Design review of a minibinder against a DUF4440 domain-containing protein

The starting design is a helical minibinder of 68 residues that rests its second, fourth and fifth helices against a DUF4440 domain-containing protein from Alphaproteobacteria. All structures and binding changes described here are computed, not measured in the lab.

Target: MREDIEAVDREFEAAMKAGNALGLAGVYTTTGQALPPNAATVSGKEDIAAFWQGAIDMGVTGVELESVELEELGDTAIQVGHFTLKTADGSVADNGKYIVIWKQEDGAWKWHRDIWNSSNPVA

Starting design: MTFLERAIAAYARLSEERRRRIFKNLFGLSDEEIDEYLASSSLEEQALRLYRSMQTFLRALIAVIENQ

Structure prediction before any mutation:
């Protein structure tokens, strides 16, 4: 289970590096939701792909996901993690934390609910 | 320069088409909604909205623009 979840996290990182918005949306369940800070919830794979294309268009390329806690509850898992956003030269542009609620869909672990925010203060 | 001033400067260097695409996609706006938003807001207001909602992505934009 943890190996499968870490593989999906690596898939997300690789899709981000490749600028592949469809690949980013592909890690979510069919009824998955992204919950960005101070904005409306983004529901479903088509809208999630558009959302992440917006991020790609702002220059997001390097993200590192680090799982901090993982609680398995049958066909559901609750993950707390940290993210680090890096520039092409490897410096840190931002860092923050997230919770992902995982579900199994068609025998694969996927992101069902994805909420995050930066750990840097808004000035 | 303050972070917000850097954010406004970086955002302003994007083409109008790229700014439109970013907002439409990040906030899920229809063509009509984005047209109205762009017509009724300054670049400063647009950058500030990104700062408040999409801070992580805005930090990426600043890094990319300033490293050119």

The binder's second helix lies along the target helix spanning Ala50 to Met58, and its fourth reaches the target's Asn38 loop and C-terminal tail. From the fifth, binder Phe57 settles among target Phe51, Trp52, Ala55, Met58 and Val60, while binder Thr56 and Arg59 make polar contacts with target Asp94. Each variant is compared with the template, the best design so far, and all substitutions are in the binder.

Asn25Phe replaces a second-helix asparagine that rests against target Ala50. Predicted binding is much weaker. The variant has no reliable placement on the target, so it is only an inference that the ring is too bulky here.

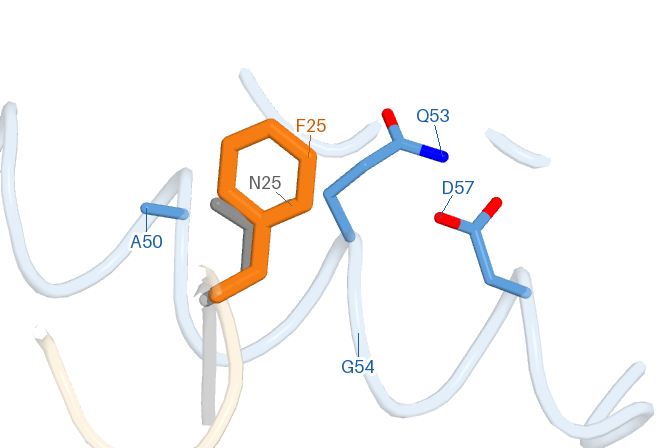
Asn25Phe, with the old side chain in gray, the new one in orange, and target Ala50, Gln53, Gly54 and Asp57 in blue. Each close-up shows one of several predicted models, with close polar atoms joined by dashes; only those that persist from model to model count as bonds in the text.

Met54Leu alters the loop between the fourth and fifth helices, where methionine touches target Pro36 and Phe51. The result is far weaker predicted binding, with the binder's position uncertain. Branched leucine may be unable to follow the path of the longer, more flexible methionine.

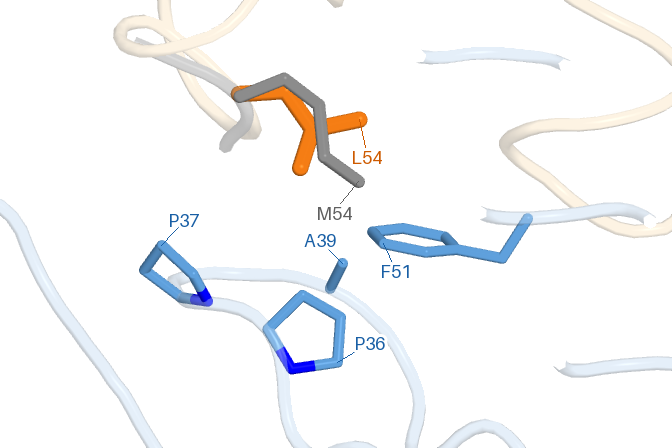
Met54Leu beside target Pro36, Pro37, Ala39 and Phe51.

Leu58Asp puts an acid in place of a fifth-helix leucine that leans on target Met58. Binding is predicted to be much weaker, and no dependable complex emerges. A carboxylate would probably lose water against methionine without gaining a polar partner.

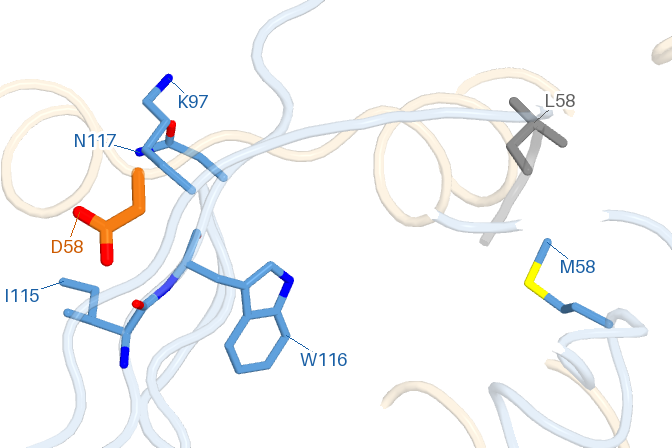
Leu58Asp laid onto the earlier design's pose, with target Met58, Lys97, Ile115, Trp116 and Asn117.

Leu61Glu changes a fifth-helix residue that meets target Met58 through both side-chain contact and a hydrogen bond between backbones. Predicted binding weakens sharply. The new contacts cannot be assigned with confidence, but the likely cost is a charge pressed against a nonpolar side chain.

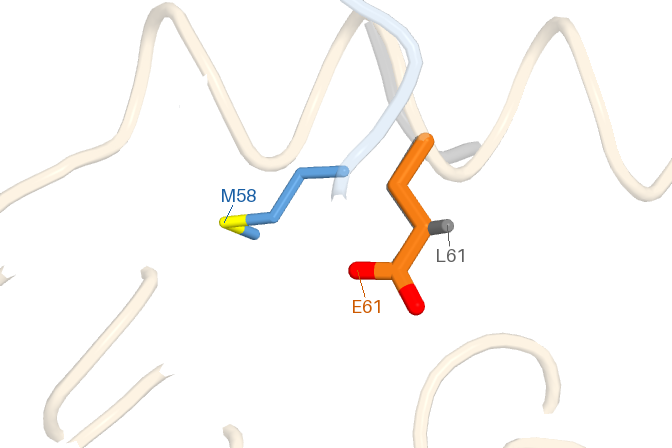
Leu61Glu next to target Met58.

Ser53Leu replaces a serine at the end of the fourth helix that touches target Asn38 and hydrogen-bonds to its backbone. This variant has weaker predicted binding. Leucine lies against target Pro36 and Phe51 instead, and binder Met54 leaves that phenylalanine for target Pro37 and Trp116. Binder Phe57 loses target Trp52, and binder Thr56 trades target Phe83 for Ala93. The larger side chain seems to displace its neighbors.

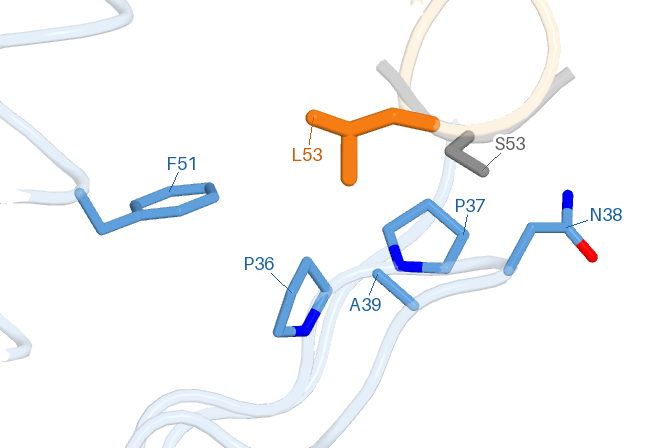
Ser53Leu with target Pro36, Pro37, Asn38, Ala39 and Phe51.

Ala63Glu lengthens a fifth-helix residue that touches target Thr87. Predicted binding is weaker, and the docking is too uncertain to read. Repulsion from target Asp89 and Asp94, in the same stretch of chain, is one possible cause.

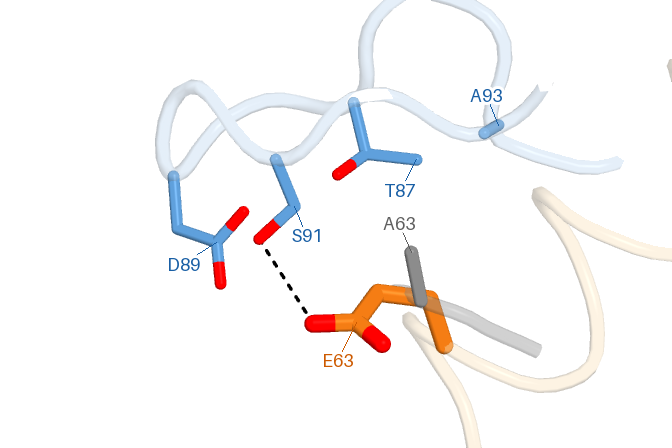
Ala63Glu near target Thr87, Asp89, Ser91 and Ala93.

Leu26Phe enlarges a second-helix residue lying over target Phe51 and Gly54. The prediction is for weaker binding, without a well-defined complex. Glycine lets helices approach closely, and that spacing may accommodate leucine more easily than a rigid ring.

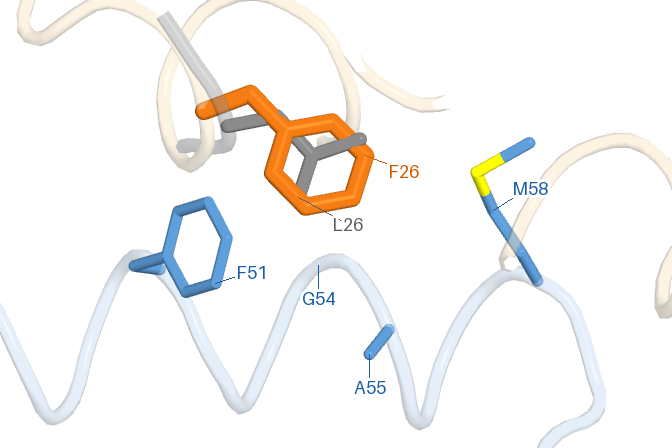
Leu26Phe with target Phe51, Gly54, Ala55 and Met58.

Leu61Met returns to the leucine that holds target Met58 by side chain and backbone. Predicted binding is stronger, and this variant becomes the template. Methionine keeps both interactions, and binder Leu26 now also reaches target Met58, although binder Ser53 loses its hydrogen bond to target Asn38 and binder Thr56 leaves target Phe83. A flexible nonpolar chain may fit more comfortably around the target methionine.

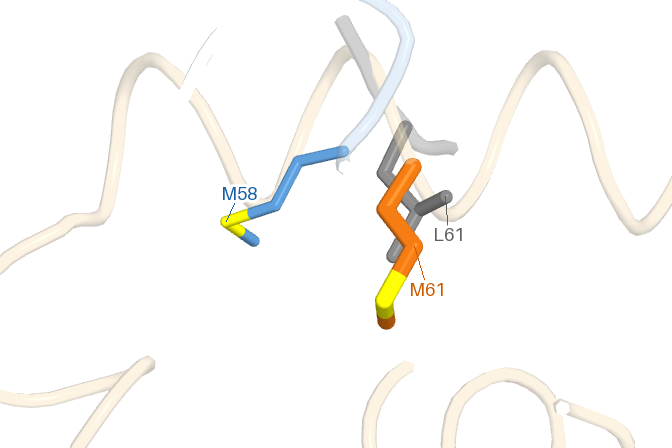
Leu61Met beside target Met58.

Gln55Val changes the first residue of the fifth helix, which in this template only grazes target Val122 and Ala123. Binding comes out far weaker in the prediction, with no trustworthy placement. Such light contacts do not explain the loss, though valine's low preference for helices may contribute.

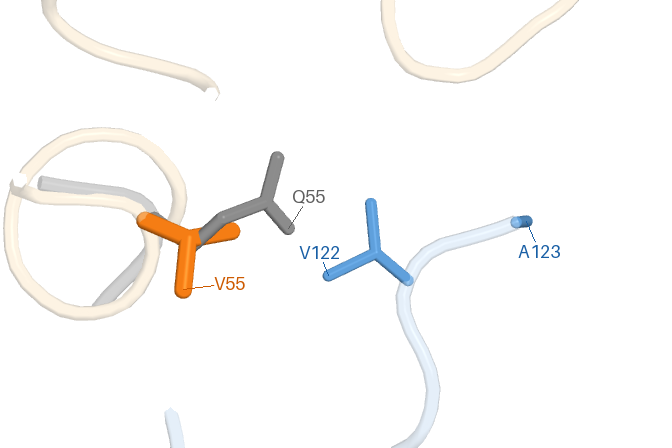
Gln55Val near target Val122 and Ala123.

Leu58Phe swaps the leucine leaning on target Met58 for an aromatic residue. Predicted binding is much weaker, and the arrangement of the chains is unresolved. Taken with the aspartate result, this suggests that the position needs leucine's size and shape as well as its nonpolar character.

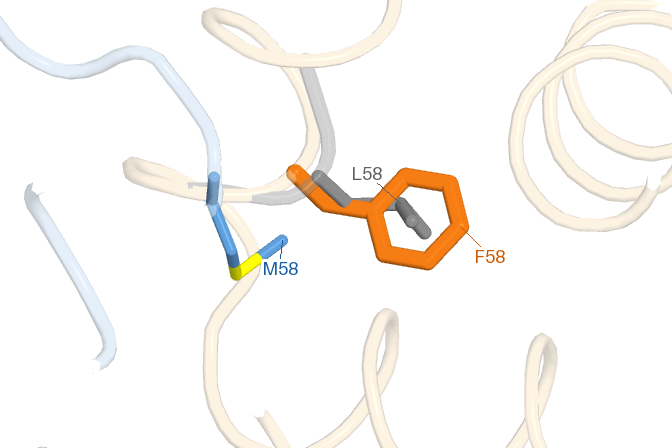
Leu58Phe next to target Met58.

Tyr51Phe removes the hydroxyl from a fourth-helix tyrosine that lies against target Val122 and Ala123 and hydrogen-bonds to the latter's backbone. Weaker predicted binding follows. The ring still touches target Val122 but loses both interactions with Ala123, so the hydroxyl probably helps hold the target's tail.

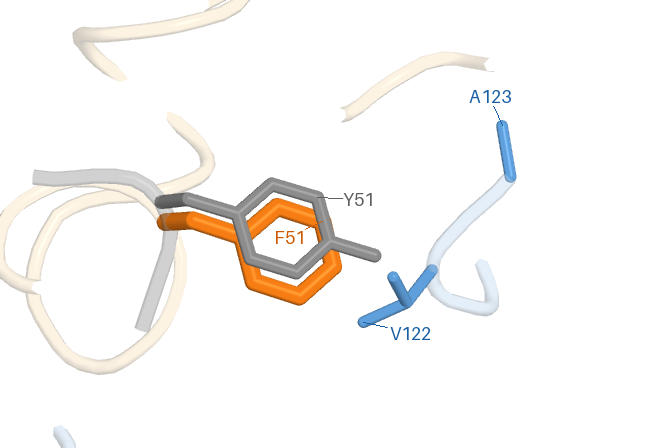
Tyr51Phe with target Val122 and Ala123.

Ile22Leu moves the branch point of a second-helix side chain set against target Asp57 and Met58. Predicted binding becomes much weaker, and the binder finds no convincing position. Since the two residues match in size and are both nonpolar, shape is the likely difference.

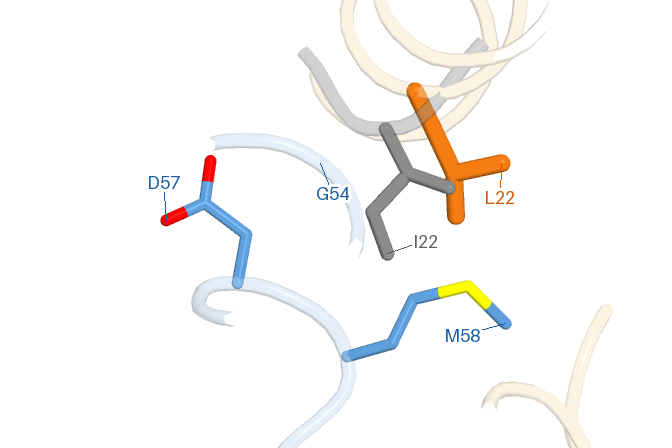
Ile22Leu beside target Gly54, Asp57 and Met58.

Ser53Thr adds a methyl group to the serine, which in this template touches target Asn38 without a hydrogen bond. Binding is predicted to be stronger, and the substitution joins Leu61Met in the template. Threonine only brushes target Pro37 and Asn38, so contacts do not account for the gain. It may be small enough to avoid the rearrangement seen with leucine.

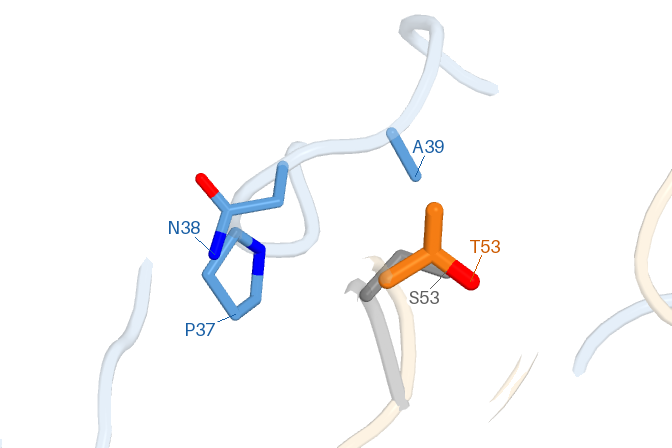
Ser53Thr near target Pro37, Asn38 and Ala39.

Phe3Leu shrinks a first-helix residue that, in the current template, touches target Ala123. Predicted binding is far weaker. Leucine makes no consistent contact with the target, and binder Arg59 loses a hydrogen bond to the backbone of target Pro121. The ring may keep the tail where other binder residues can engage it.

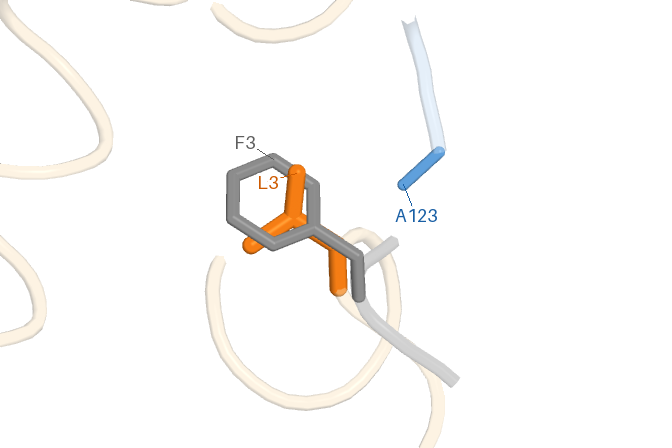
Phe3Leu with target Ala123.

Arg18Leu replaces a second-helix arginine that hydrogen-bonds to the backbone of target Asp57. The variant shows much weaker predicted binding. Leucine still touches that aspartate, but its side chain cannot donate a hydrogen bond. Arginine plausibly caps an exposed carbonyl at the end of the target helix.

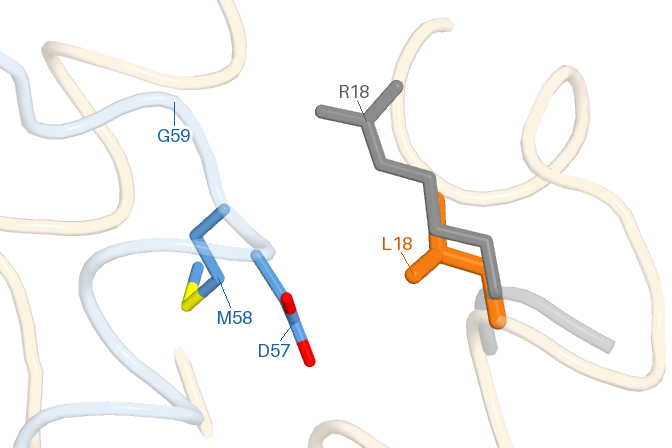
Arg18Leu beside target Asp57, Met58 and Gly59.

Met54Val shortens the loop methionine, which now rests on target Phe51. Predicted binding weakens greatly, leaving no reliable view of the interface. As with leucine here, a shorter, branched side chain probably lacks the reach or flexibility to meet the target ring.

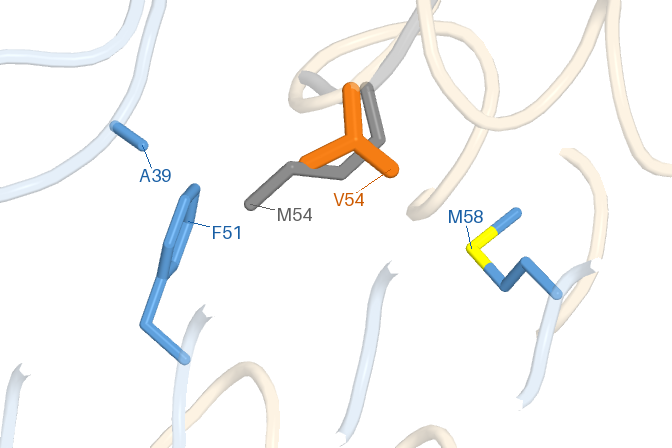
Met54Val with target Ala39, Phe51 and Met58.

Ile22His introduces a polar ring where isoleucine contacts target Asp57 and Met58. Much weaker binding is predicted, and the binder's placement is doubtful. Together with the leucine result, this points to a close fit around isoleucine's particular nonpolar shape.

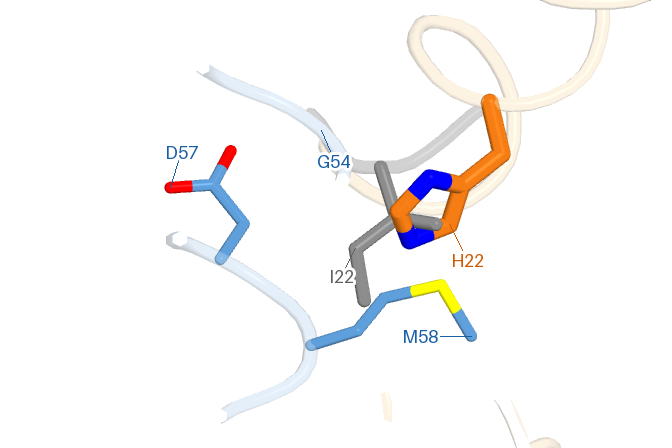
Ile22His near target Gly54, Asp57 and Met58.

Ala63Lys extends an alanine that now makes only glancing contact with target Thr87 and Ser91. Predicted binding is much stronger, and the substitution is carried into the template. Lysine lies along target Val92 and Ala93, while binder Phe57 loses its contact with target Val60. The long chain probably adds useful packing. Its positive charge may also suit this acidic stretch, which would fit the glutamate result, though it forms no salt bridge in the model.

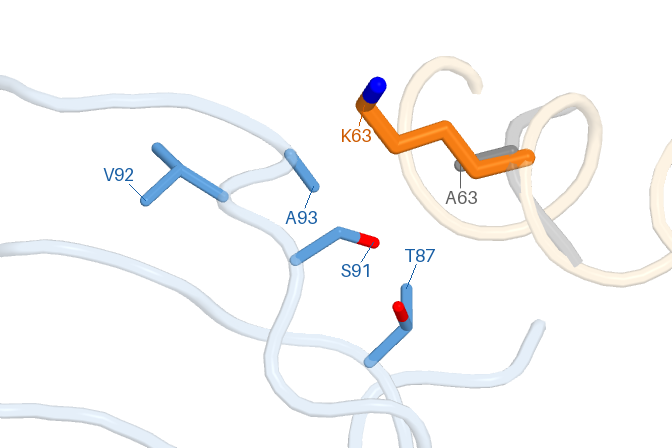
Ala63Lys with target Thr87, Ser91, Val92 and Ala93.

Phe57Leu reduces the fifth-helix residue seated among target Phe51, Trp52, Ala55, Met58 and Leu85. Predicted binding turns out far weaker. Leucine retains only target Ala55 and Met58, and binder Ala60 loses target Val60, although binder Thr53 gains contact with target Asn38. The smaller side chain apparently cannot fill the pocket as far as its aromatic residues.

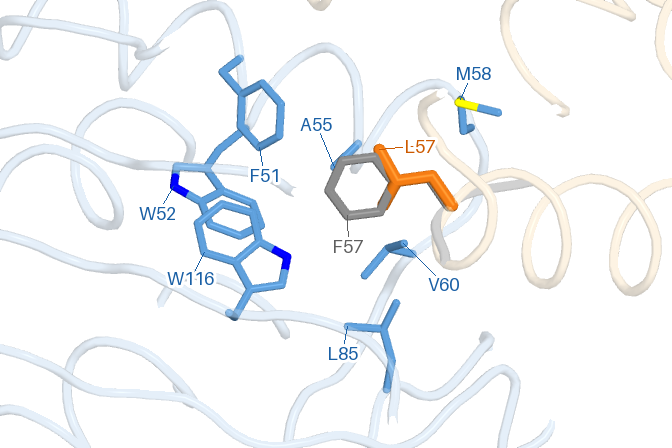
Phe57Leu among target Phe51, Trp52, Ala55, Met58, Val60, Leu85 and Trp116.

The best design overall is Ser53Thr + Leu61Met + Ala63Lys, with a confidently modelled interface and much stronger predicted binding than the starting design.

Final design: MTFLERAIAAYARLSEERRRRIFKNLFGLSDEEIDEYLASSSLEEQALRLYRTMQTFLRAMIKVIENQ

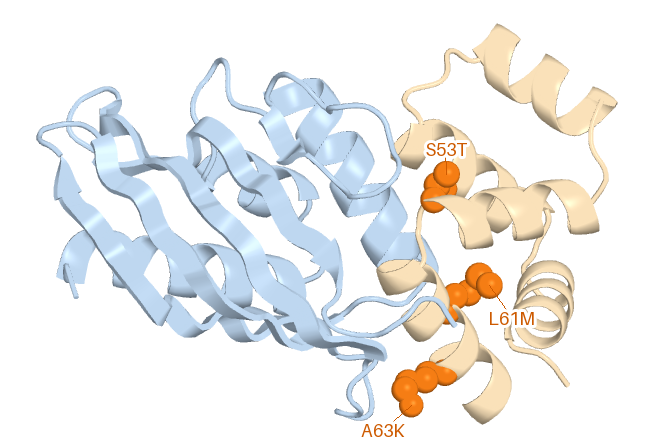
The final complex, with the target in pale blue, the binder in pale orange, and the side chains from Ser53Thr + Leu61Met + Ala63Lys as orange spheres.

The predictions favor a binder that fits closely around the nonpolar face of the target helix carrying Phe51 and Met58. On the binder, that means an aromatic Phe57 in the pocket, a flexible Met54 and an aliphatic Leu26 against target Phe51, and Ile22, Leu58 and Met61 around target Met58. At the edges, they favor the hydrogen bond from binder Arg18 to the helix end, binder Phe3 and Tyr51 on the target's tail, a small threonine at binder position 53, and a long, positive lysine at 63. The polar contacts from binder Arg21 to target Asp57, and from binder Thr56 and Arg59 to target Asp94, appear in both the starting and final designs, but no variant tests them.

The predictions disfavor acids at binder positions 58, 61 and 63, phenylalanine at 25, 26 and 58, leucine at 53, valine at 55, and shorter side chains at 3, 18, 51, 54 and 57. Similar chemistry is no assurance of a similar fit on this target: even exchanging binder Ile22 or Met54 for leucine makes predicted binding much weaker.